# Substitutions in a minibinder against a bacterial ChrR-like cupin

The target was a bacterial ChrR-like cupin domain-containing protein.

Target sequence: MSTNPPAGSVYVDVDAMEWQSTPFPGIRIKILFQEPDGEGFTALFQADPGAKLPLHRHLGVEQSYIIEGSLVDDEGVCTAGNFVWRHPGSVHEAHSPDGLLGIGIFQRPNEFLETDNDDDD

Starting binder sequence: SEEEREVERKLERMLEFALENRPDDFERGIRAGLEGLKKSRKKAERRLKYFLQNVAMFGPSKRDVTAEEVDRMARRLANRERLERLLRRR

Structure prediction before any mutation:
Amino acid sequence: MSTNPPAGSVYVDVDAMEWQSTPFPGIRIKILFQEPDGEGFTALFQADPGAKLPLHRHLGVEQSYIIEGSLVDDEGVCTAGNFVWRHPGSVHEAHSPDGLLGIGIFQRPNEFLETDNDDDD
Amino acid sequence: SEEEREVERKLERMLEFALENRPDDFERGIRAGLEGLKKSRKKAERRLKYFLQNVAMFGPSKRDVTAEEVDRMARRLANRERLERLLRRR
Repeated sequence: MSTNPPAGSVYVDVDAMEWQSTPFPGIRIKILFQEPDGEGFTALFQADPGAKLPLHRHLGVEQSYIIEGSLVDDEGVCTAGNFVWRHPGSVHEAHSPDGLLGIGIFQRPNEFLETDNDDDD
Repeated sequence: SEEEREVERKLERMLEFALENRPDDFERGIRAGLEGLKKSRKKAERRLKYFLQNVAMFGPSKRDVTAEEVDRMARRLANRERLERLLRRR
């Protein structure tokens, strides 16, 4: 016996979700979508003014739409209403001088990298 | 204290997740910690912090942990005997 296909749309009440802490000061997330059998995911990100995402490699395409504020790296600035995406293999740090709210769409999670630093006390 | 016990429970769940779902990353992270200990406890803590940040952010159910909690976890994990036991569990 065949069953009817499942509903095609999943509606997410984002306001009802709680923000999750992250290990990065001043950065919170809400996971909007997680591929059931894969690594890809979509999250709403909120960053306080001055928050920083340390050095990381993009393992797949990362796409971001900025709703409020700005996202800055050494190559440029993505402000509210604008979009940026990252090539797989690329490496950078990013920060948000005035804070941000944005959606990030990840084919694969980023890999955070250790920076060797002479202040290894 | 109850706060320290909660940090330990979160750490244990994160390590279990990494071992079950990302065993190569688990081994690499634990070995990086051991290699760091050959230099200093601070070096091990830094390497373990990066490992824990990656574990926290990349699971299907992202871990609700703070930066302070990850620092505490790294300090607790920077112990040669503990790291060696973890490698034997994989």

All structures and effects on binding were computed, and none was tested experimentally.

## Helix 3, helix 4 and the connecting loop

Taken alone, Gln53→Glu was predicted to make the binder hold the target less tightly than the starting design. Gln53, in helix 3, had rested against target Pro23 and Phe24. The candidate could not be placed reliably, but a charge may be poorly tolerated beside these nonpolar rings.

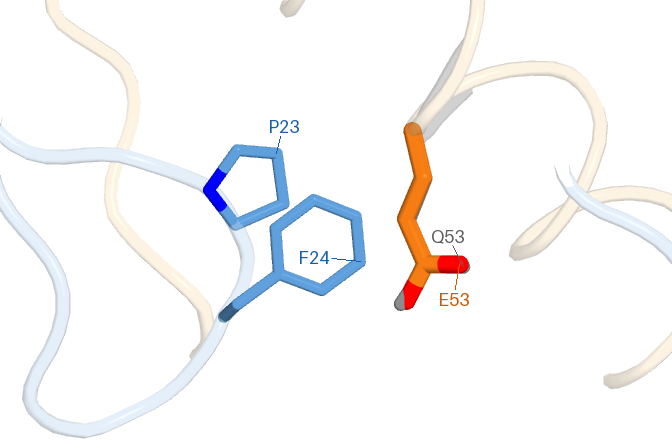
Gln53→Glu beside target Pro23 and Phe24, with the old side chain gray, the new one orange and target residues blue. Each close-up shows one of several predicted models, with close polar atoms joined by dashes; some don't hold up in repeat predictions, and the text doesn't count them.

Under Pro60→Leu and Val70→Tyr, predicted affinity moved downward. Binder Pro60 had touched target Gln34, and Val70 in helix 4 had met target Pro23. Either larger side chain might have crowded the interface, but no dependable model showed this.

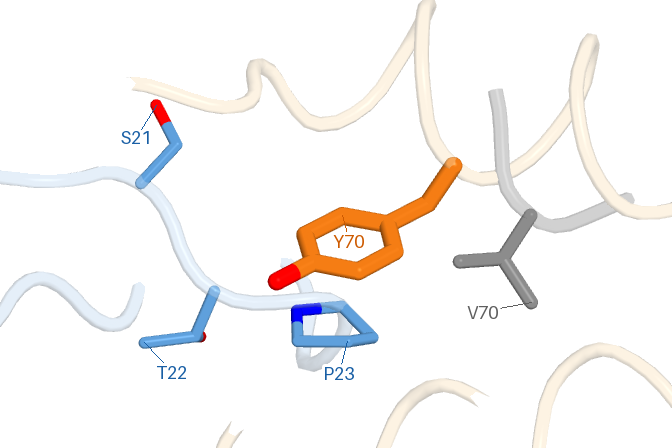
Val70→Tyr near target Ser21, Thr22 and Pro23.

For the candidate with Phe58→Gln and Val70→Ala, modeled binding deteriorated. The original residues had contacted target Pro109 and Pro23, respectively. Both substitutions removed nonpolar surface, a plausible cost, although the new arrangement was uncertain.

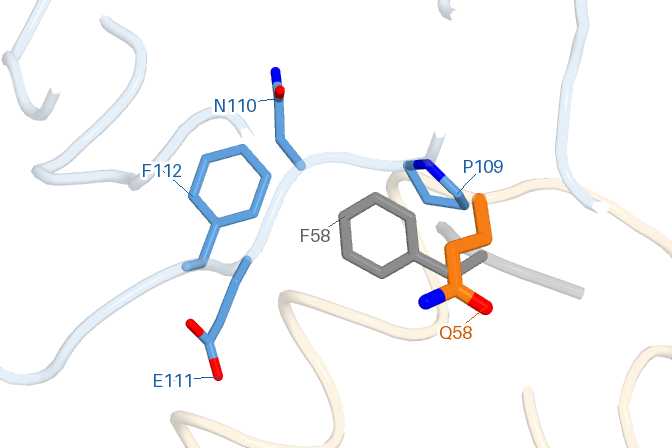
Phe58→Gln near target Pro109 through Phe112.

The Val65→Leu candidate was expected to bind less tightly than the start. In the binder's loop, Val65 had formed a backbone-to-backbone hydrogen bond with target Thr22. Leucine retains those backbone groups, and without a trustworthy structure the loss went unexplained.

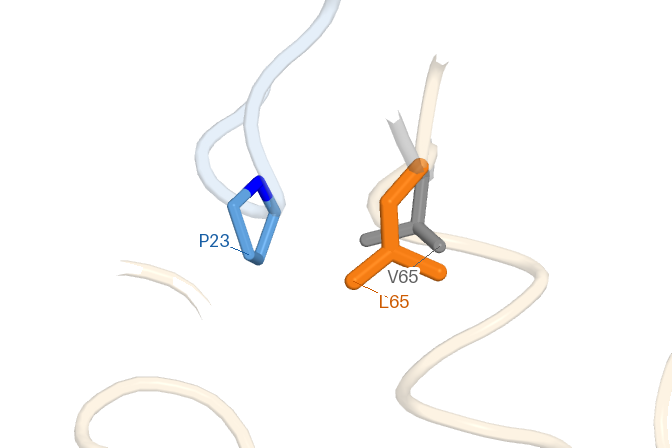
Val65→Leu beside target Pro23.

With Lys62→Phe and Arg63→Ala, computed affinity fell, leaving the start as the best design so far. Binder Lys62 had lain against target Ile29, Ile31 and Phe41 while its backbone bonded to target Gln20, whereas Arg63 only grazed the target. Replacing Lys62 thus put more contacts at risk, but the candidate's placement was unresolved and neither substitution was isolated.

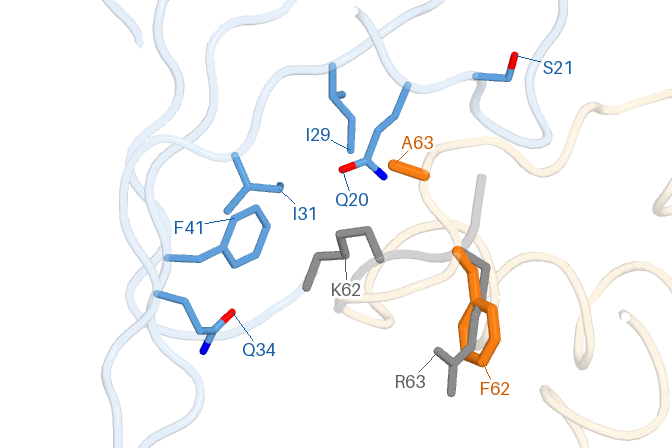
Lys62→Phe and Arg63→Ala, overlaid on the earlier pose, near target Gln20, Ile29, Ile31 and Phe41.

## Around target Leu113 and the acidic tail

For the Tyr50→Val candidate, predicted binding improved greatly, and it became the best design so far. In helix 3, tyrosine had contacted target Leu113 and Glu114 and hydrogen-bonded to Thr115. Valine gave up that bond, kept both contacts and added target Phe112, while binder Ala67 gained a backbone hydrogen bond with target Thr22. The compact side chain may have let the binder settle more closely.

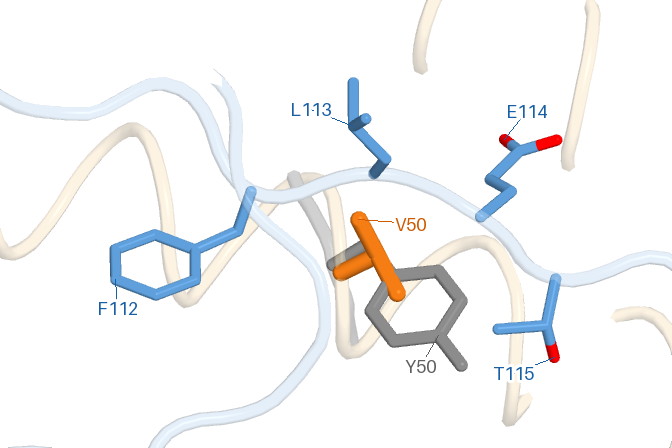
Tyr50→Val among target Phe112, Leu113, Glu114 and Thr115.

Adding Arg22→Ile and Arg46→Phe to the Val50 design was predicted to loosen binding considerably. The arginines had formed salt bridges with target Glu39 and Asp119, respectively. No reliable complex emerged, but neither nonpolar replacement could preserve such a charge pair.

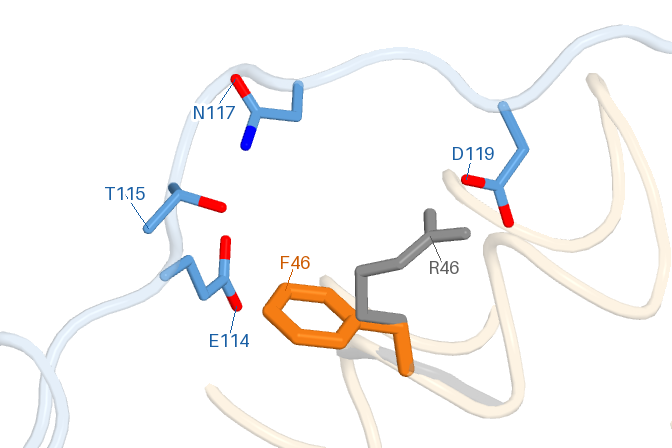
Arg46→Phe, overlaid on the earlier pose, near target Glu114, Asn117 and Asp119.

Under Lys43→Tyr and Val50→Met, modeled affinity dropped sharply. Binder position 43 went from marginal contact with the target's tail to none that persisted. Met50 retained only target Leu113, and binder Arg47 lost its salt bridge to target Glu114. This fit a preference for a short residue at 50, although Tyr43 may have contributed.

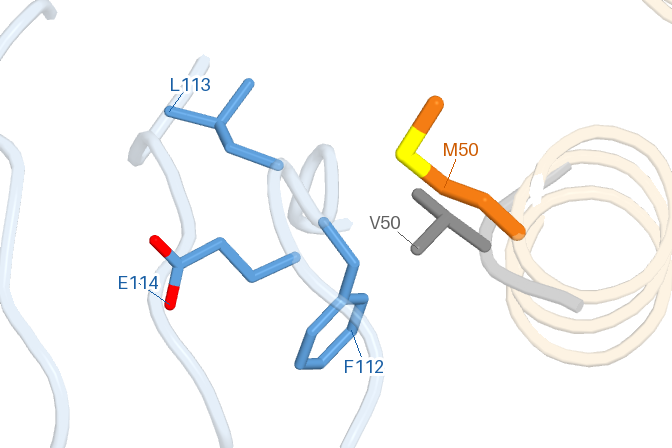
Val50→Met beside target Phe112, Leu113 and Glu114.

## The target loops bearing Gln20 and Pro109

For the Val65→Thr candidate, predicted binding stayed about the same, and valine was retained. The similarly shaped threonine only brushed target Ser21 through Pro23. The backbone bond to target Thr22 and binder Asn54's contact with target Glu111 disappeared at no evident cost.

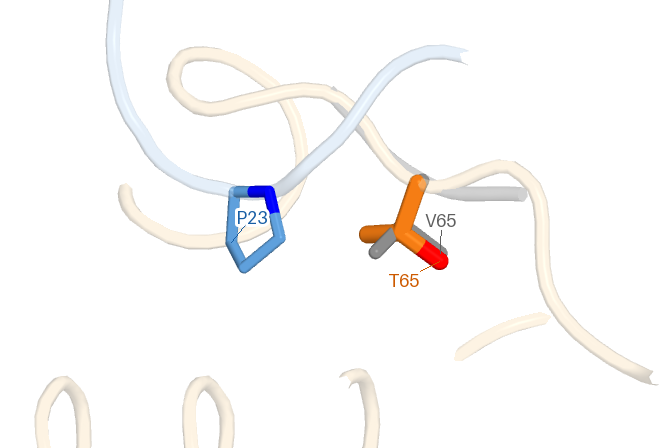
Val65→Thr beside target Pro23.

The candidate with Phe58→Ala and Asp64→Gly was predicted to bind more tightly than the best design so far, and both substitutions were carried forward. Ala58 scarcely reached target Pro109, and Gly64 gave up the aspartate's packing against target Gln20 and its hydrogen bond to the Ser21 backbone. Binder Arg46 gained a salt bridge with target Asp118, while Val50 lost target Phe112. These contacts explained little, though a more flexible loop or less negative charge near an acidic target may have helped.

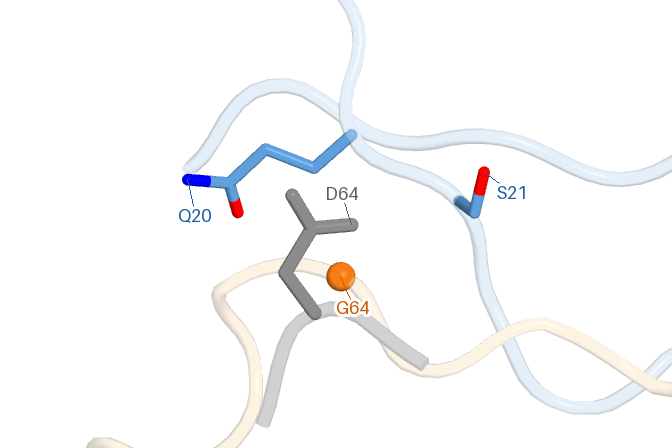
Asp64→Gly near target Gln20 and Ser21.

Under Arg22→Asp and Asn54→Val, computed affinity fell steeply. Binder Arg22 had only skimmed target Pro109, but Asn54 had contacted target Glu111 and Phe112 and hydrogen-bonded to the latter's backbone. Valine's side chain cannot make that bond, and aspartate added negative charge. Either could have mattered in this poorly defined complex.

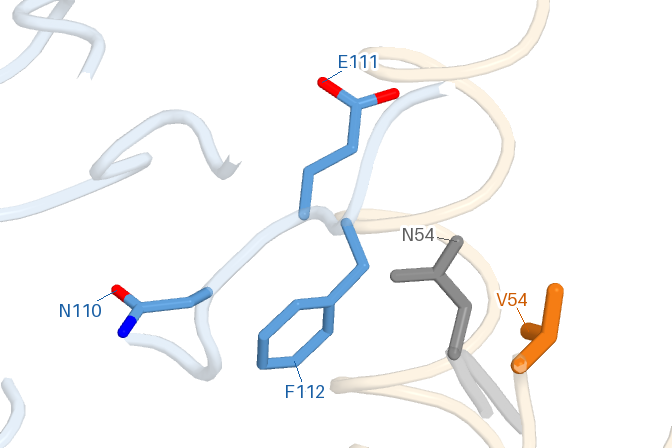
Asn54→Val, overlaid on the earlier pose, near target Asn110, Glu111 and Phe112.

For the Arg63→Phe candidate, predicted binding deteriorated severely. This loop arginine had made only glancing contact with target Gln20, and the candidate had no convincing placement, so the contacts did not explain the loss.

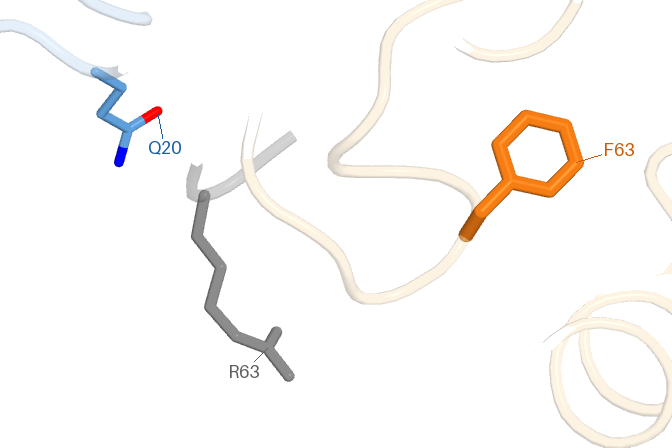
Arg63→Phe, overlaid on the earlier pose, near target Gln20.

Together, Arg63→Tyr and Val70→Ile were expected to give weaker binding than the best design so far. Tyr63 gained a hydrogen bond to target Gln34, and Ile70 kept valine's contact with target Pro23. However, binder Ala56 lost target Pro23, and Lys62 lost target Ile29 and Ile31, which may have outweighed the new bond.

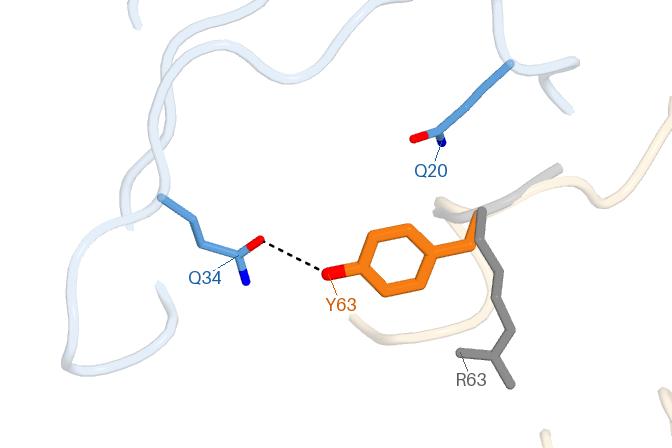
Arg63→Tyr near target Gln20 and Gln34.

## Along helix 3

Under Lys43→Arg, predicted affinity hardly moved, and lysine was kept. Arginine leaned on target Asp118, where lysine had barely reached the acidic tail, but formed no salt bridge. Meanwhile, binder Lys62 lost contact with target Phe41.

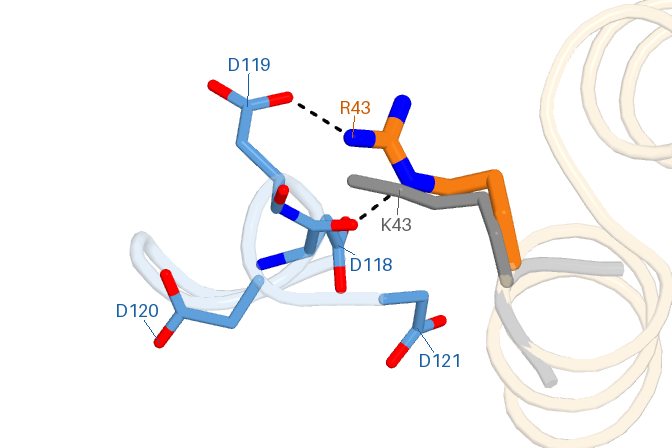
Lys43→Arg beside target Asp118 through Asp121.

For the Ala56→Thr candidate, modeled binding weakened. Both residues touched target Pro23. Binder Val50 regained target Phe112 while Lys62 lost target Ile31, suggesting that the larger side chain shifted the helix unfavorably.

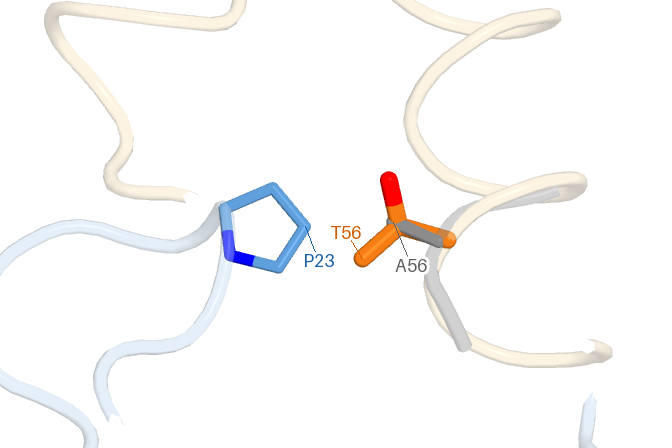
Ala56→Thr beside target Pro23.

Taken alone, Arg47→Glu gave a candidate predicted to bind far less tightly than the best design so far. A salt bridge with target Glu114 gave way to two neighboring negative charges, which presumably repelled each other. Farther along the helix, binder Lys62 lost target Ile29, Ile31 and Phe41, although Met57 gained target Thr22.

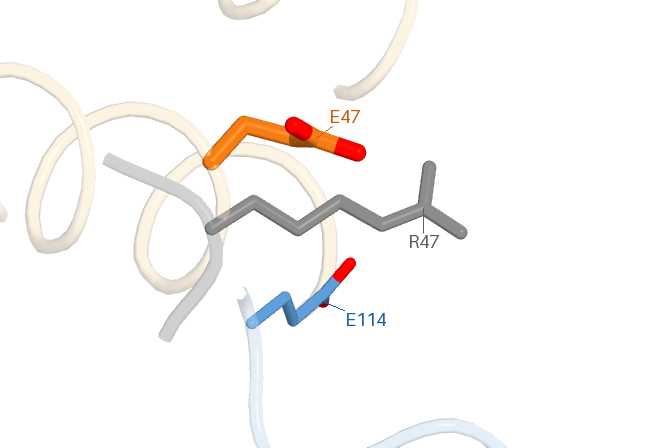
Arg47→Glu beside target Glu114.

Under Pro60→Val and Arg63→Phe, computed affinity moved upward, and both were carried forward. Pro60 had by then lacked any stable target contact. Val60 nestled against target Ile31 and Phe41 and made a backbone hydrogen bond to target Gln20, possibly helped by the amide hydrogen that proline lacks. Binder Ser61 gained target Gln34, Lys62 left the target's strands, and Phe63 remained peripheral. Since Arg63→Phe alone had fared far worse on the same design, the recovery pointed to Val60.

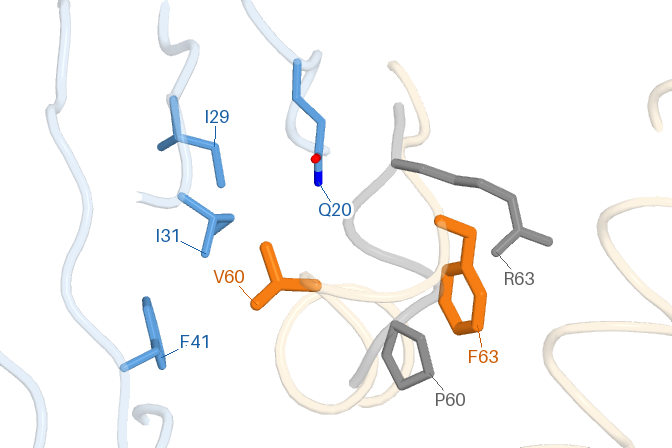
Pro60→Val and Arg63→Phe near target Gln20, Ile29, Ile31 and Phe41, with the old binder overlaid on the new pose.

For the candidate with Gln53→Leu and Asn54→Ser, predicted binding declined. Leu53 kept target Pro23 and Phe24 and added Phe112. Ser54 preserved the hydrogen bond to the target's Phe112 backbone but lost asparagine's packing. Binder Met57 traded target Pro23 and Phe24 for Phe41, and binder Asp25 approached the like-charged target Glu111. These shifts may have offset the gains, but could not be assigned to either substitution.

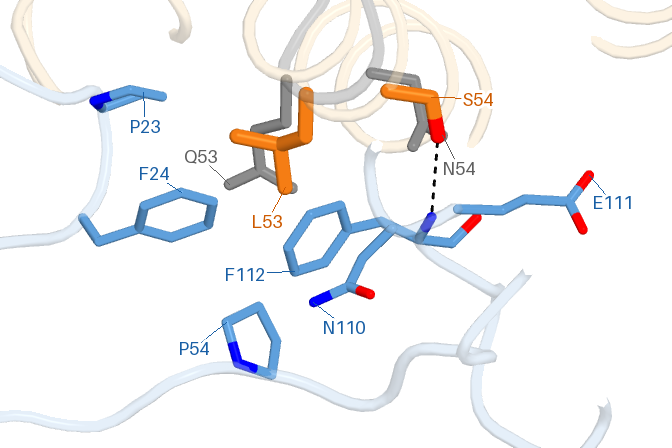
Gln53→Leu and Asn54→Ser near target Pro23, Phe24, Glu111 and Phe112.

## The interface as a whole

The best design overall carried Tyr50→Val, Phe58→Ala, Pro60→Val, Arg63→Phe and Asp64→Gly. It was predicted to bind far better than the start, with a confidently modeled interface.

Final binder sequence: SEEEREVERKLERMLEFALENRPDDFERGIRAGLEGLKKSRKKAERRLKVFLQNVAMAGVSKFGVTAEEVDRMARRLANRERLERLLRRR

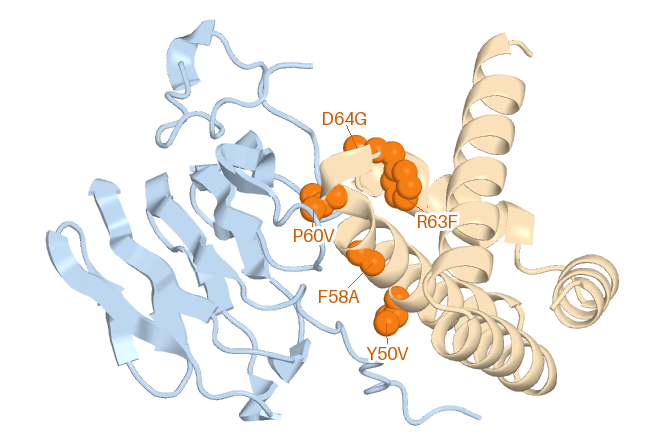
The final complex, with the target pale blue, the binder pale orange and side chains that differ from the start as orange spheres.

The predictions favored positive charge opposite the target's acidic residues, most clearly binder Arg47 against target Glu114. Binder Arg22 and Arg46 added salt bridges to target Glu39 and Asp118. They also favored compact nonpolar side chains, with Val50 against target Leu113 and Glu114, and Val60 against target Ile31 and Phe41.

Binder Gln53, Ala56, Met57, Val65, Ala67 and Val70 surrounded target Pro23, with neutral glutamine preferred to glutamate at 53 and small alanine to threonine at 56. Binder Asn54 supplied both packing and a hydrogen bond at target Phe112. Small residues at binder positions 58 and 64 were favored as a pair.

In the binder, the predictions argued against acidic residues at 47 or 53, bulky ones at 50, leucine at 65, and an aromatic residue at 63 while proline remained at 60.